Designing a helical minibinder against a thioesterase

An exposed β-sheet poses a mixed chemical problem: greasy side chains lie beside amides and hydroxyls, and a binder that covers them displaces the water those polar groups bond to. The site here is such a sheet, with its adjoining loops, on a thioesterase from a Desulfobacteraceae bacterium. All structures and binding outcomes are computed, not measured.

Target sequence: MLKEMSAKEPFTRLLDIKTLEVKAGYARVQAKIVKDMLNIHSITHGGALFGLVDEAFELASNSHGRVALALNMNITFFASTGEGDVLTAEAKEVFRSNRTATYQIDVTKGEENLIAKCQALVYRKRQPLPGLEEGDKT

Starting binder, 75 residues: GEEELRQVLAEFEAAVARLAEPDLRAGFRAFVRTNLDVMEEQLAKAGNDPERRAATIDITTGNVRSALRTARKFL

The two are predicted to dock like this:
């Protein structure tokens, strides 16, 4: 369900983001960096990197069937990337309660090349997501 | 440096302790804990490189300040 919703999202289509896996508290997405994603120095725009992070985060944070709204996201960029690079963002839930959750999102190129890390804090609403009738109903 | 981080963590905890909702207190604490864990990981990778260590601590201090400002909106 979330994979299908993500595939139809205009922003996901704009960045051509592919959803590799979504499960409770976890998501992994991937994108190939194309020319339109480069900054004035011809390296990957920080906004494109953050867009990939945000998609993984959105899927993981909504995976429990409740609307989750970001309160705070901290991103650190460790390495540059460029056209043709295939980047994977992986979001992992590290804490969840009734009203909040915290996610660690890593962007890698290949298995060991860390590109960016993001920590995200969400506020969890009582409102369920359409089509996700089971989940955290607290 | 390290003293500034200690100061902002103390301010953060003081603010978080004043939040009325237990779930918000737990959430903000977990969020800052996650940032501290990343700092420790990055300090381990930096080894004895003083510039990398200082940058890592400064980034974390900024992240805790951001969390503090966010928490204060709920007071």
């Amino acid at each position: 369900m979330l994979k299908e919703m993500s595939a139809k999202e205009p922003f996901t289509r704009l960045l051509d983001i592919k959803t590799l896996e979504v499960k409770a508290g976890y998501a992994r997405v991937q994108a190939k960096i194309v020319k339109d994603m480069l900054n004035i120095h011809s390296i990957t725009h920080g906004g494109a990197l953050f867009g990939l992070v945000d998609e993984a985060f959105e899927l993981a944070s909504n995976s429990h069937g409740r609307v989750a709204l970001a309160l705070n996201m901290n991103i650190t960029f460790f390495a540059s990337t460029g056209e043709g690079d295939v980047l994977t963002a992986e979001a992992k839930e590290v804490f969840r309660s009734n009203r909040t959750a915290t996610y660690q999102i890593d962007v890698t190129k290949g298995e060991e090349n860390l590109i960016a890390k993001c920590q995200a804090l969400v506020y969890r609403k009582r409102q369920p997501l359409p089509g996700l009738e089971e989940g955290d109903k607290t | 440096g390290e003293e500034e981080l200690r100061q902002v963590l103390a301010e953060f905890e003081a603010a978080v302790a004043r939040l009325a909702e237990p779930d918000l207190r737990a959430g903000f604490r977990a969020f800052v804990r996650t940032n501290l864990d990343v700092m420790e990981e990055q300090l381990a990778k930096a080894g004895n490189d003083p510039e990398r260590r200082a940058a890592t601590i400064d980034i974390t201090t900024g992240n805790v300040r951001s969390a503090l400002r966010t928490a204060r909106k709920f007071l």

The binder meets the sheet with helices 2 and 3. Each candidate is made from, and compared with, the working design, meaning the best binder so far. Edits always change the binder.

Does Ala67→Arg, in helix 3, bring about stronger binding than the starting design's?

Prediction: No, binding weakens greatly. Alanine only grazes the target's Asn72, and with arginine no reliable bound arrangement emerges. A long, charged side chain probably lacks room here.

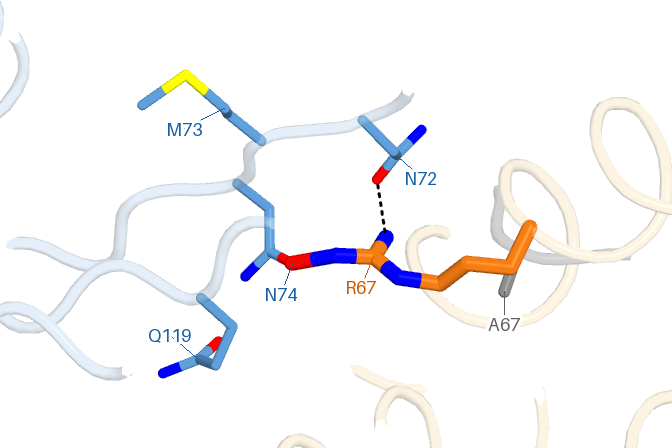
Ala67→Arg near target Asn72, Met73, Asn74 and Gln119, with the old side chain gray, the new one orange and target residues blue. Here and below, any dashes link polar atoms that lie close in one sampled model; some don't hold up in repeat predictions, and the text doesn't count them.

Where does Phe28→Leu, in helix 2, belong: stronger binder, weaker binder, or no change?

Prediction: Weaker binder. Both side chains rest on the target's Leu121, but the smaller leucine may cover it less well. Binder Thr34 also loses touch with target Thr102.

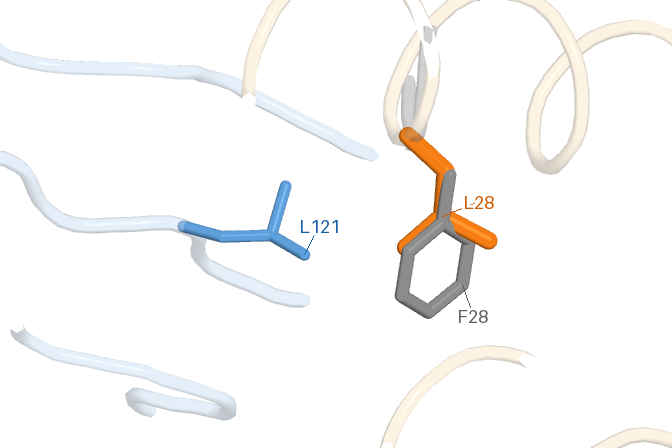
Phe28→Leu beside target Leu121.

Is Glu21→Leu/Leu24→Met/Phe31→Thr, in helix 2 and the preceding loop, affinity-enhancing, affinity-reducing, or affinity-neutral?

Prediction: Affinity-reducing. Leu21 gives up a salt bridge to target Arg99. Thr31 hydrogen-bonds to target Thr102 but loses the ring's contacts with Asn72, Gln119 and Ala120. Met24 gains target Leu71, and binder Asp23 forms new hydrogen bonds, apparently without compensating. No single edit can be blamed.

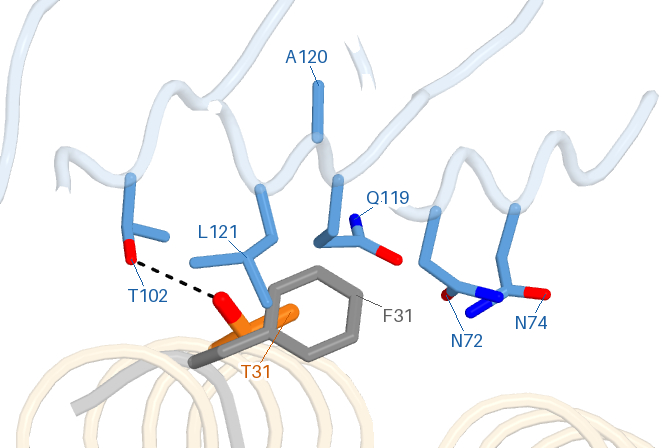
Phe31→Thr among target Asn72, Thr102, Gln119 and Leu121.

Does Ala67→Glu strengthen binding?

Prediction: No, binding weakens greatly. Alanine's light touch on target Asn72 gives way to a complex with no dependable geometry. Since both charges fail here, size or burial of charge is the likely problem.

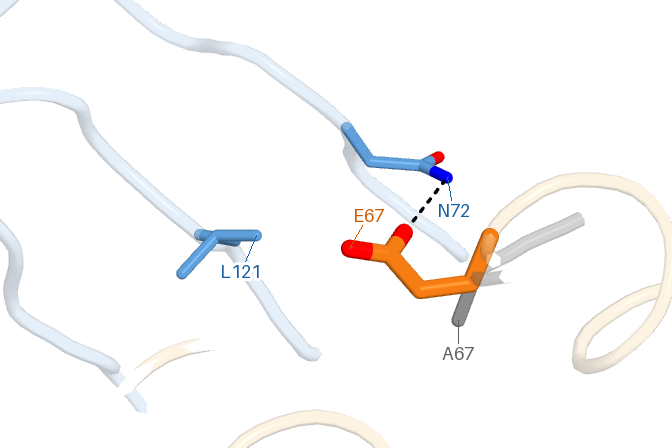
Ala67→Glu with target Asn72 and Leu121.

Which bin fits Asn63→Val, in helix 3: stronger binder, weaker binder, or no change?

Prediction: Much weaker binder. Asparagine lies against the target's Asn74, whereas the valine variant cannot be placed with confidence. Valine is nonpolar and branches close to the backbone, which may suit neither the opposing amide nor the helix.

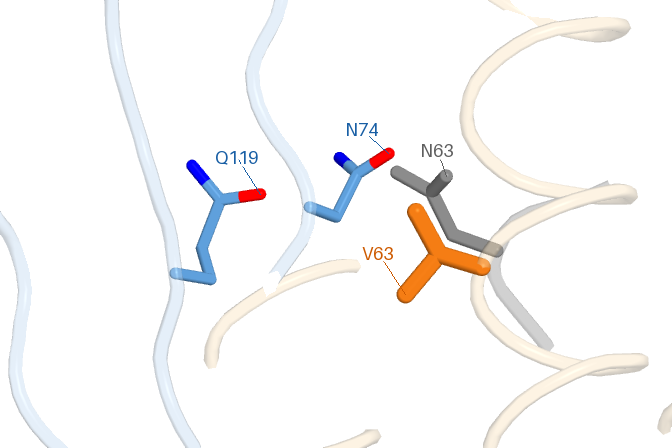
Asn63→Val near target Asn74 and Gln119.

Does Asp23→Asn/Ser66→Phe/Phe74→Glu enhance affinity, reduce it, or leave it alone?

Prediction: Strongly affinity-reducing. Beforehand, Asp23 touches target Arg99, Ser66 hydrogen-bonds to target Asn72, and Phe74 covers target Leu71. Afterwards no convincing complex forms. Removing a charge, replacing a hydroxyl with a bulky ring, and setting an acid against leucine could each contribute.

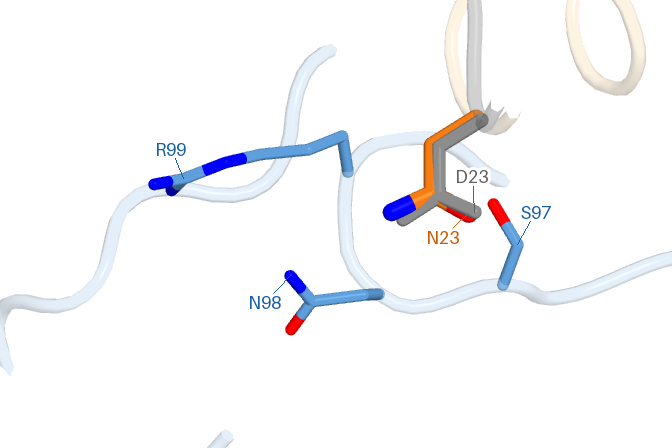
Asp23→Asn, overlaid on the earlier design's pose, near target Ser97, Asn98 and Arg99.

Does Ile59→Lys, in helix 3, bring about stronger binding?

Prediction: Yes, stronger binding results. Isoleucine hardly reaches the target's Thr76. Lysine lies along it and hydrogen-bonds to the backbone of target Ile75, so its long carbon chain and terminal amine both seem useful. Lys59 joins the working design.

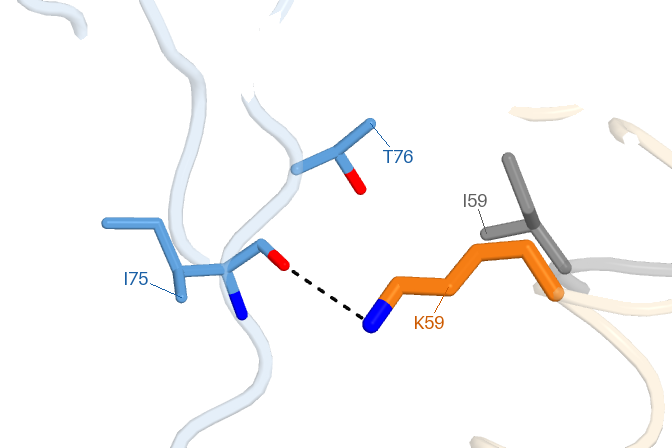
Ile59→Lys beside target Ile75 and Thr76.

Is Asn63→Leu a stronger binder, a weaker binder, or no change?

Prediction: Much weaker binder. Leucine still meets target Asn74, but binder Lys59 shifts its hydrogen bond from target Ile75 to Thr76, and binder Ser66 loses its backbone bond to target Asn72. Together with valine, this suggests that a greasy contact cannot replace the amide.

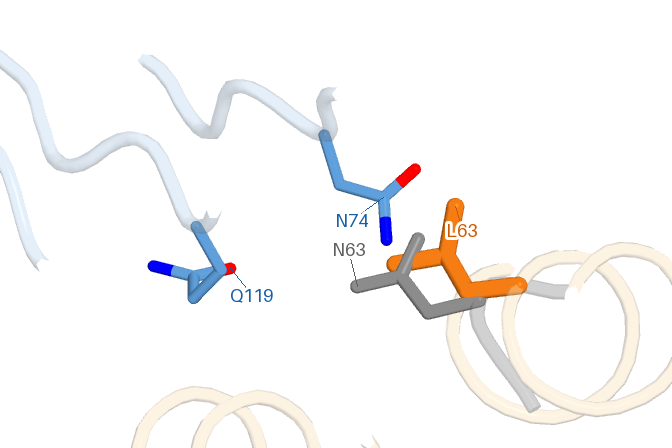
Asn63→Leu near target Asn74 and Gln119.

How would you categorise Ala26→Gly, in helix 2: affinity-enhancing, affinity-reducing, or affinity-neutral?

Prediction: Strongly affinity-reducing. Alanine's methyl group sits on the target's Phe95, which glycine scarcely reaches. Contacts appear elsewhere, though binder Ser66 loses its backbone bond to target Asn72. The missing methyl and glycine's tendency to loosen helices plausibly outweigh the gains.

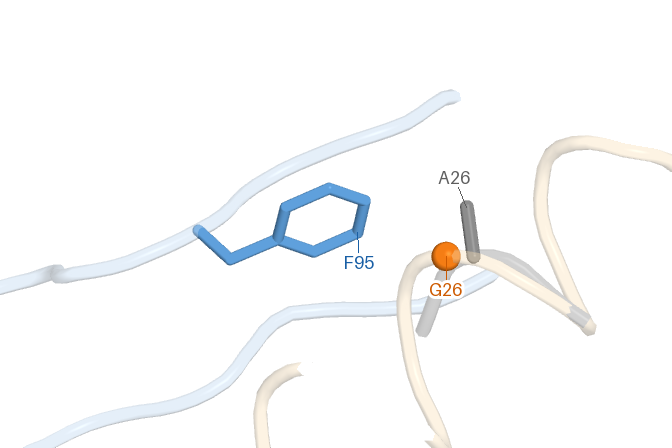
Ala26→Gly beside target Phe95.

Does Asn35→Arg/Lys59→Met/Ser66→Lys bind more strongly than the working design?

Prediction: No, binding weakens. Each position loses hydrogen bonding to the target: 35 to Asn74, 59 to the Ile75 backbone, and 66 to Asn72. Met59 and Lys66 stay in contact, while Arg35 only skims the surface. New bonds from binder Asp23 and Asn63 seem insufficient to offset the combined loss.

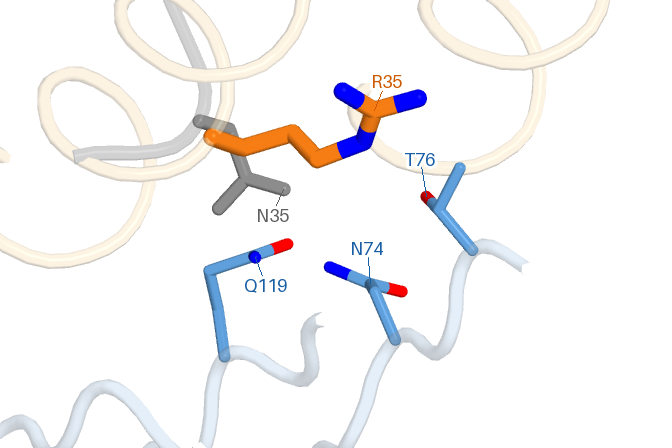
Asn35→Arg near target Asn74, Thr76 and Gln119.

Where does Arg18→Gln, in helix 1, belong: stronger binder, weaker binder, or no change?

Prediction: Essentially no change. Neither side chain makes lasting contact with the target, which probably explains the indifference. The working design keeps arginine.

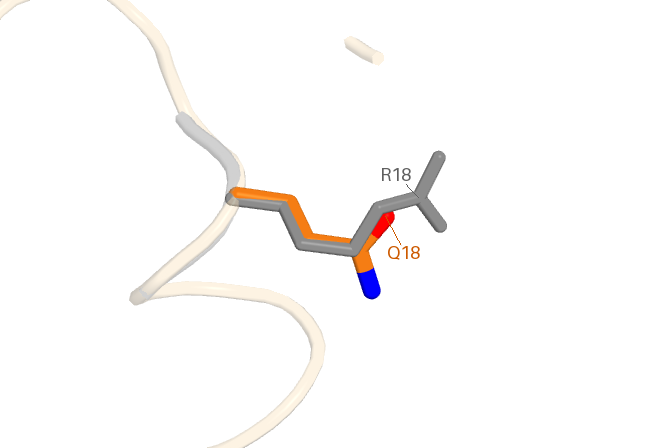
Arg18→Gln, with no target residue close enough to draw.

Is Ala20→Lys/Leu24→Val/Phe31→His affinity-enhancing, affinity-reducing, or affinity-neutral?

Prediction: Affinity-enhancing. His31 keeps phenylalanine's contacts with target Asn72, Gln119, Ala120 and Leu121, and adds a hydrogen bond to Asn72. Val24 draws back from target Tyr123, and loop position 20 stays off the interface. Binder Asp23 gains a backbone bond to target Thr100, while binder Asn35 and the Ser66 backbone lose their bonds. A polar ring plausibly suits this partly polar patch, but histidine's share is not isolated. All three edits are carried forward.

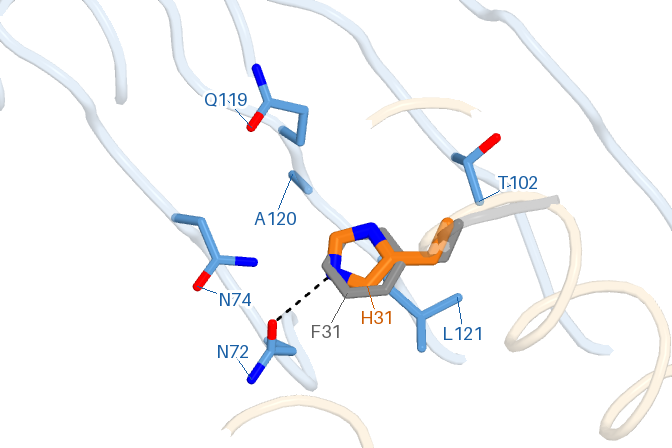
Phe31→His among target Asn72, Asn74, Gln119, Ala120 and Leu121.

Does Asp23→Glu/Phe28→Asp/Ala30→Ile, all in helix 2, strengthen binding?

Prediction: No, binding weakens greatly. Asp28 nearly abandons target Leu121. Glu23 trades contacts with target Arg99 and Thr100 for a bond to the Asn98 backbone, while Ile30, like alanine, meets target Phe95. Binder Glu41 also loses its salt bridge to target Lys117. An acid facing leucine is a likely culprit, though untested alone.

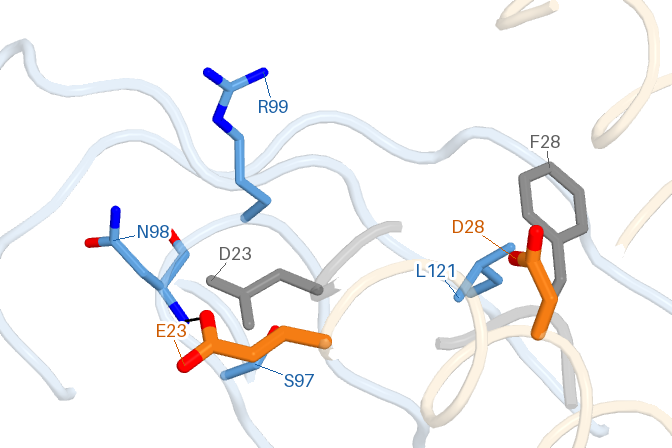
Asp23→Glu/Phe28→Asp with target Ser97, Asn98, Arg99 and Leu121.

Which bin fits Thr34→Gln, in helix 2: stronger binder, weaker binder, or no change?

Prediction: Stronger binder. Threonine simply leans on target Gln119. Glutamine keeps that contact, reaches target Val94, and hydrogen-bonds to target Thr102, Gln104 and the Tyr103 backbone. Its extra length apparently brings an amide within range of these partners. Nearby, binder His31 and Asn35 gain bonds to target Asn74 and Gln119, respectively. Gln34 enters the working design.

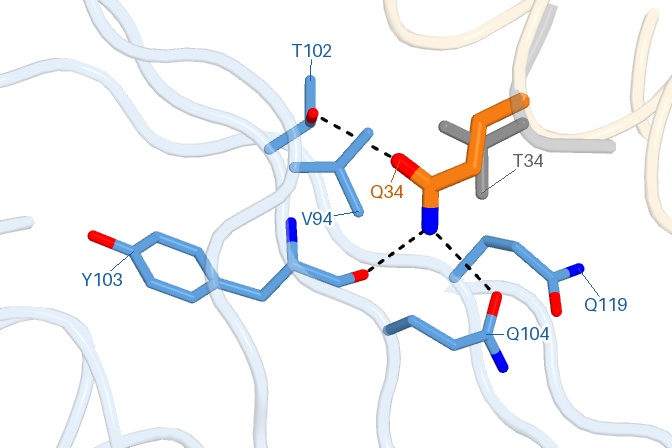
Thr34→Gln among target Val94, Thr102, Tyr103, Gln104 and Gln119.

Does Gln34→Val/Lys59→Ile/Arg69→Gln enhance affinity, reduce it, or leave it alone?

Prediction: Strongly affinity-reducing. Val34 fits against target Val94, Thr102 and Gln119 but cannot supply glutamine's hydrogen bonds. Ile59 loses the bond to target Ile75, and position 69 has no persistent contact either way. The polar losses probably dominate, consistent with the earlier single edits at 34 and 59.

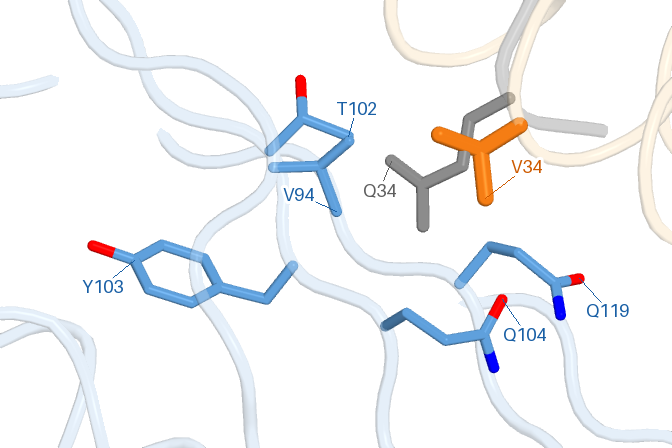
Gln34→Val among target Val94, Thr102, Tyr103, Gln104 and Gln119.

Does Asp23→Glu/Gly27→Leu/Asn63→Arg bring about stronger binding?

Prediction: No, binding weakens greatly. In the working design, Asp23 holds the target loop around Arg99, Gly27 brushes target Phe95, Thr100, Thr102 and Leu121, and Asn63 meets target Asn74. The variant has no trustworthy placement. Every edit adds bulk, so crowding is plausible, but its source cannot be pinned down.

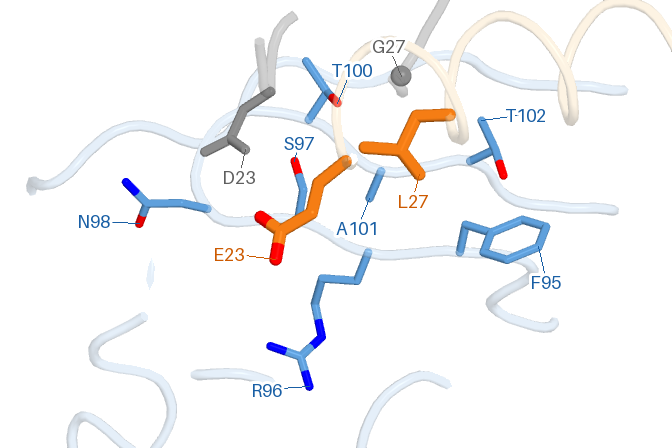
Gly27→Leu/Asp23→Glu beside the target stretch from Phe95 to Thr102.

Is Val24→Ile, in helix 2, a stronger binder, a weaker binder, or no change?

Prediction: Essentially no change. Both residues only graze target Thr100 and Tyr123, and isoleucine also brushes Arg99. Binder Phe74 loses contact with target Tyr123 at no evident cost. Valine stays.

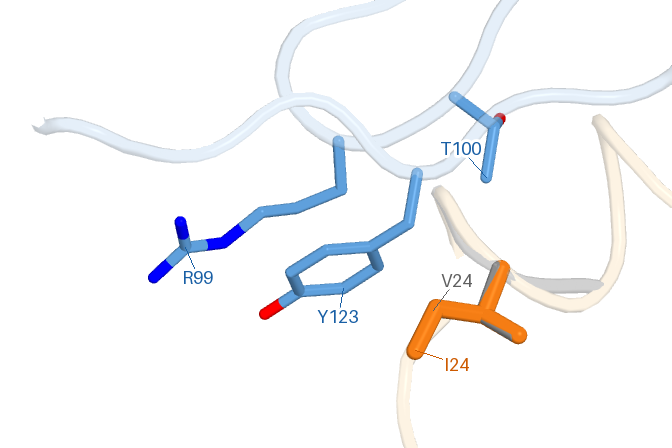
Val24→Ile near target Arg99, Thr100 and Tyr123.

The best design overall carries Ala20→Lys/Leu24→Val/Phe31→His/Thr34→Gln/Ile59→Lys. It is predicted to bind far better than the start, with a confidently modelled interface.

Final sequence: GEEELRQVLAEFEAAVARLKEPDVRAGFRAHVRQNLDVMEEQLAKAGNDPERRAATIDKTTGNVRSALRTARKFL

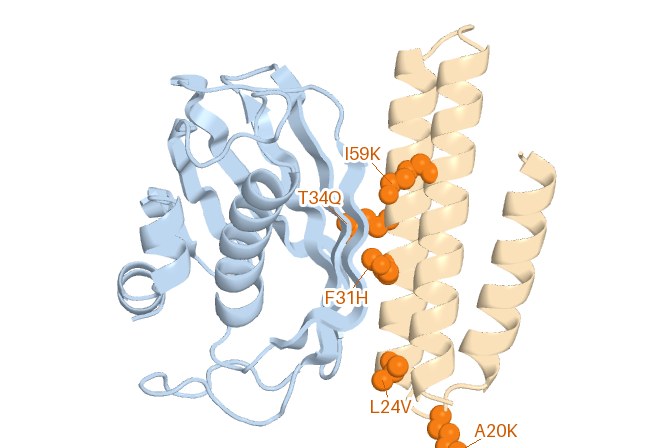
The whole final complex, with the target pale blue, the binder pale orange and side chains that differ from the start as orange spheres.

For this target, the predictions favor side chains that both lie against the sheet and hydrogen-bond to it. The clearest cases are binder Gln34, reaching target Thr102, Tyr103 and Gln104, and binder Lys59, reaching the target's Ile75 backbone. A ring at 31 also seems useful, with histidine bonding to target Asn72 and Asn74, though it arrives alongside other edits. Facing those same asparagines, the favored binder keeps an amide at 63 and hydroxyls at 66 and 70, while its Asp23 holds the target loop.

Around this polar center, the predictions favor nonpolar cover: binder Phe28 on target Leu121 and Ala26 on target Phe95, with Phe74 retained on target Leu71. They disfavor long, charged residues at 67, greasy replacements for Asn63, glycine at 26, a smaller side chain at 28, and combinations that strip away hydrogen bonds or add bulk where the helices already lie close to the sheet.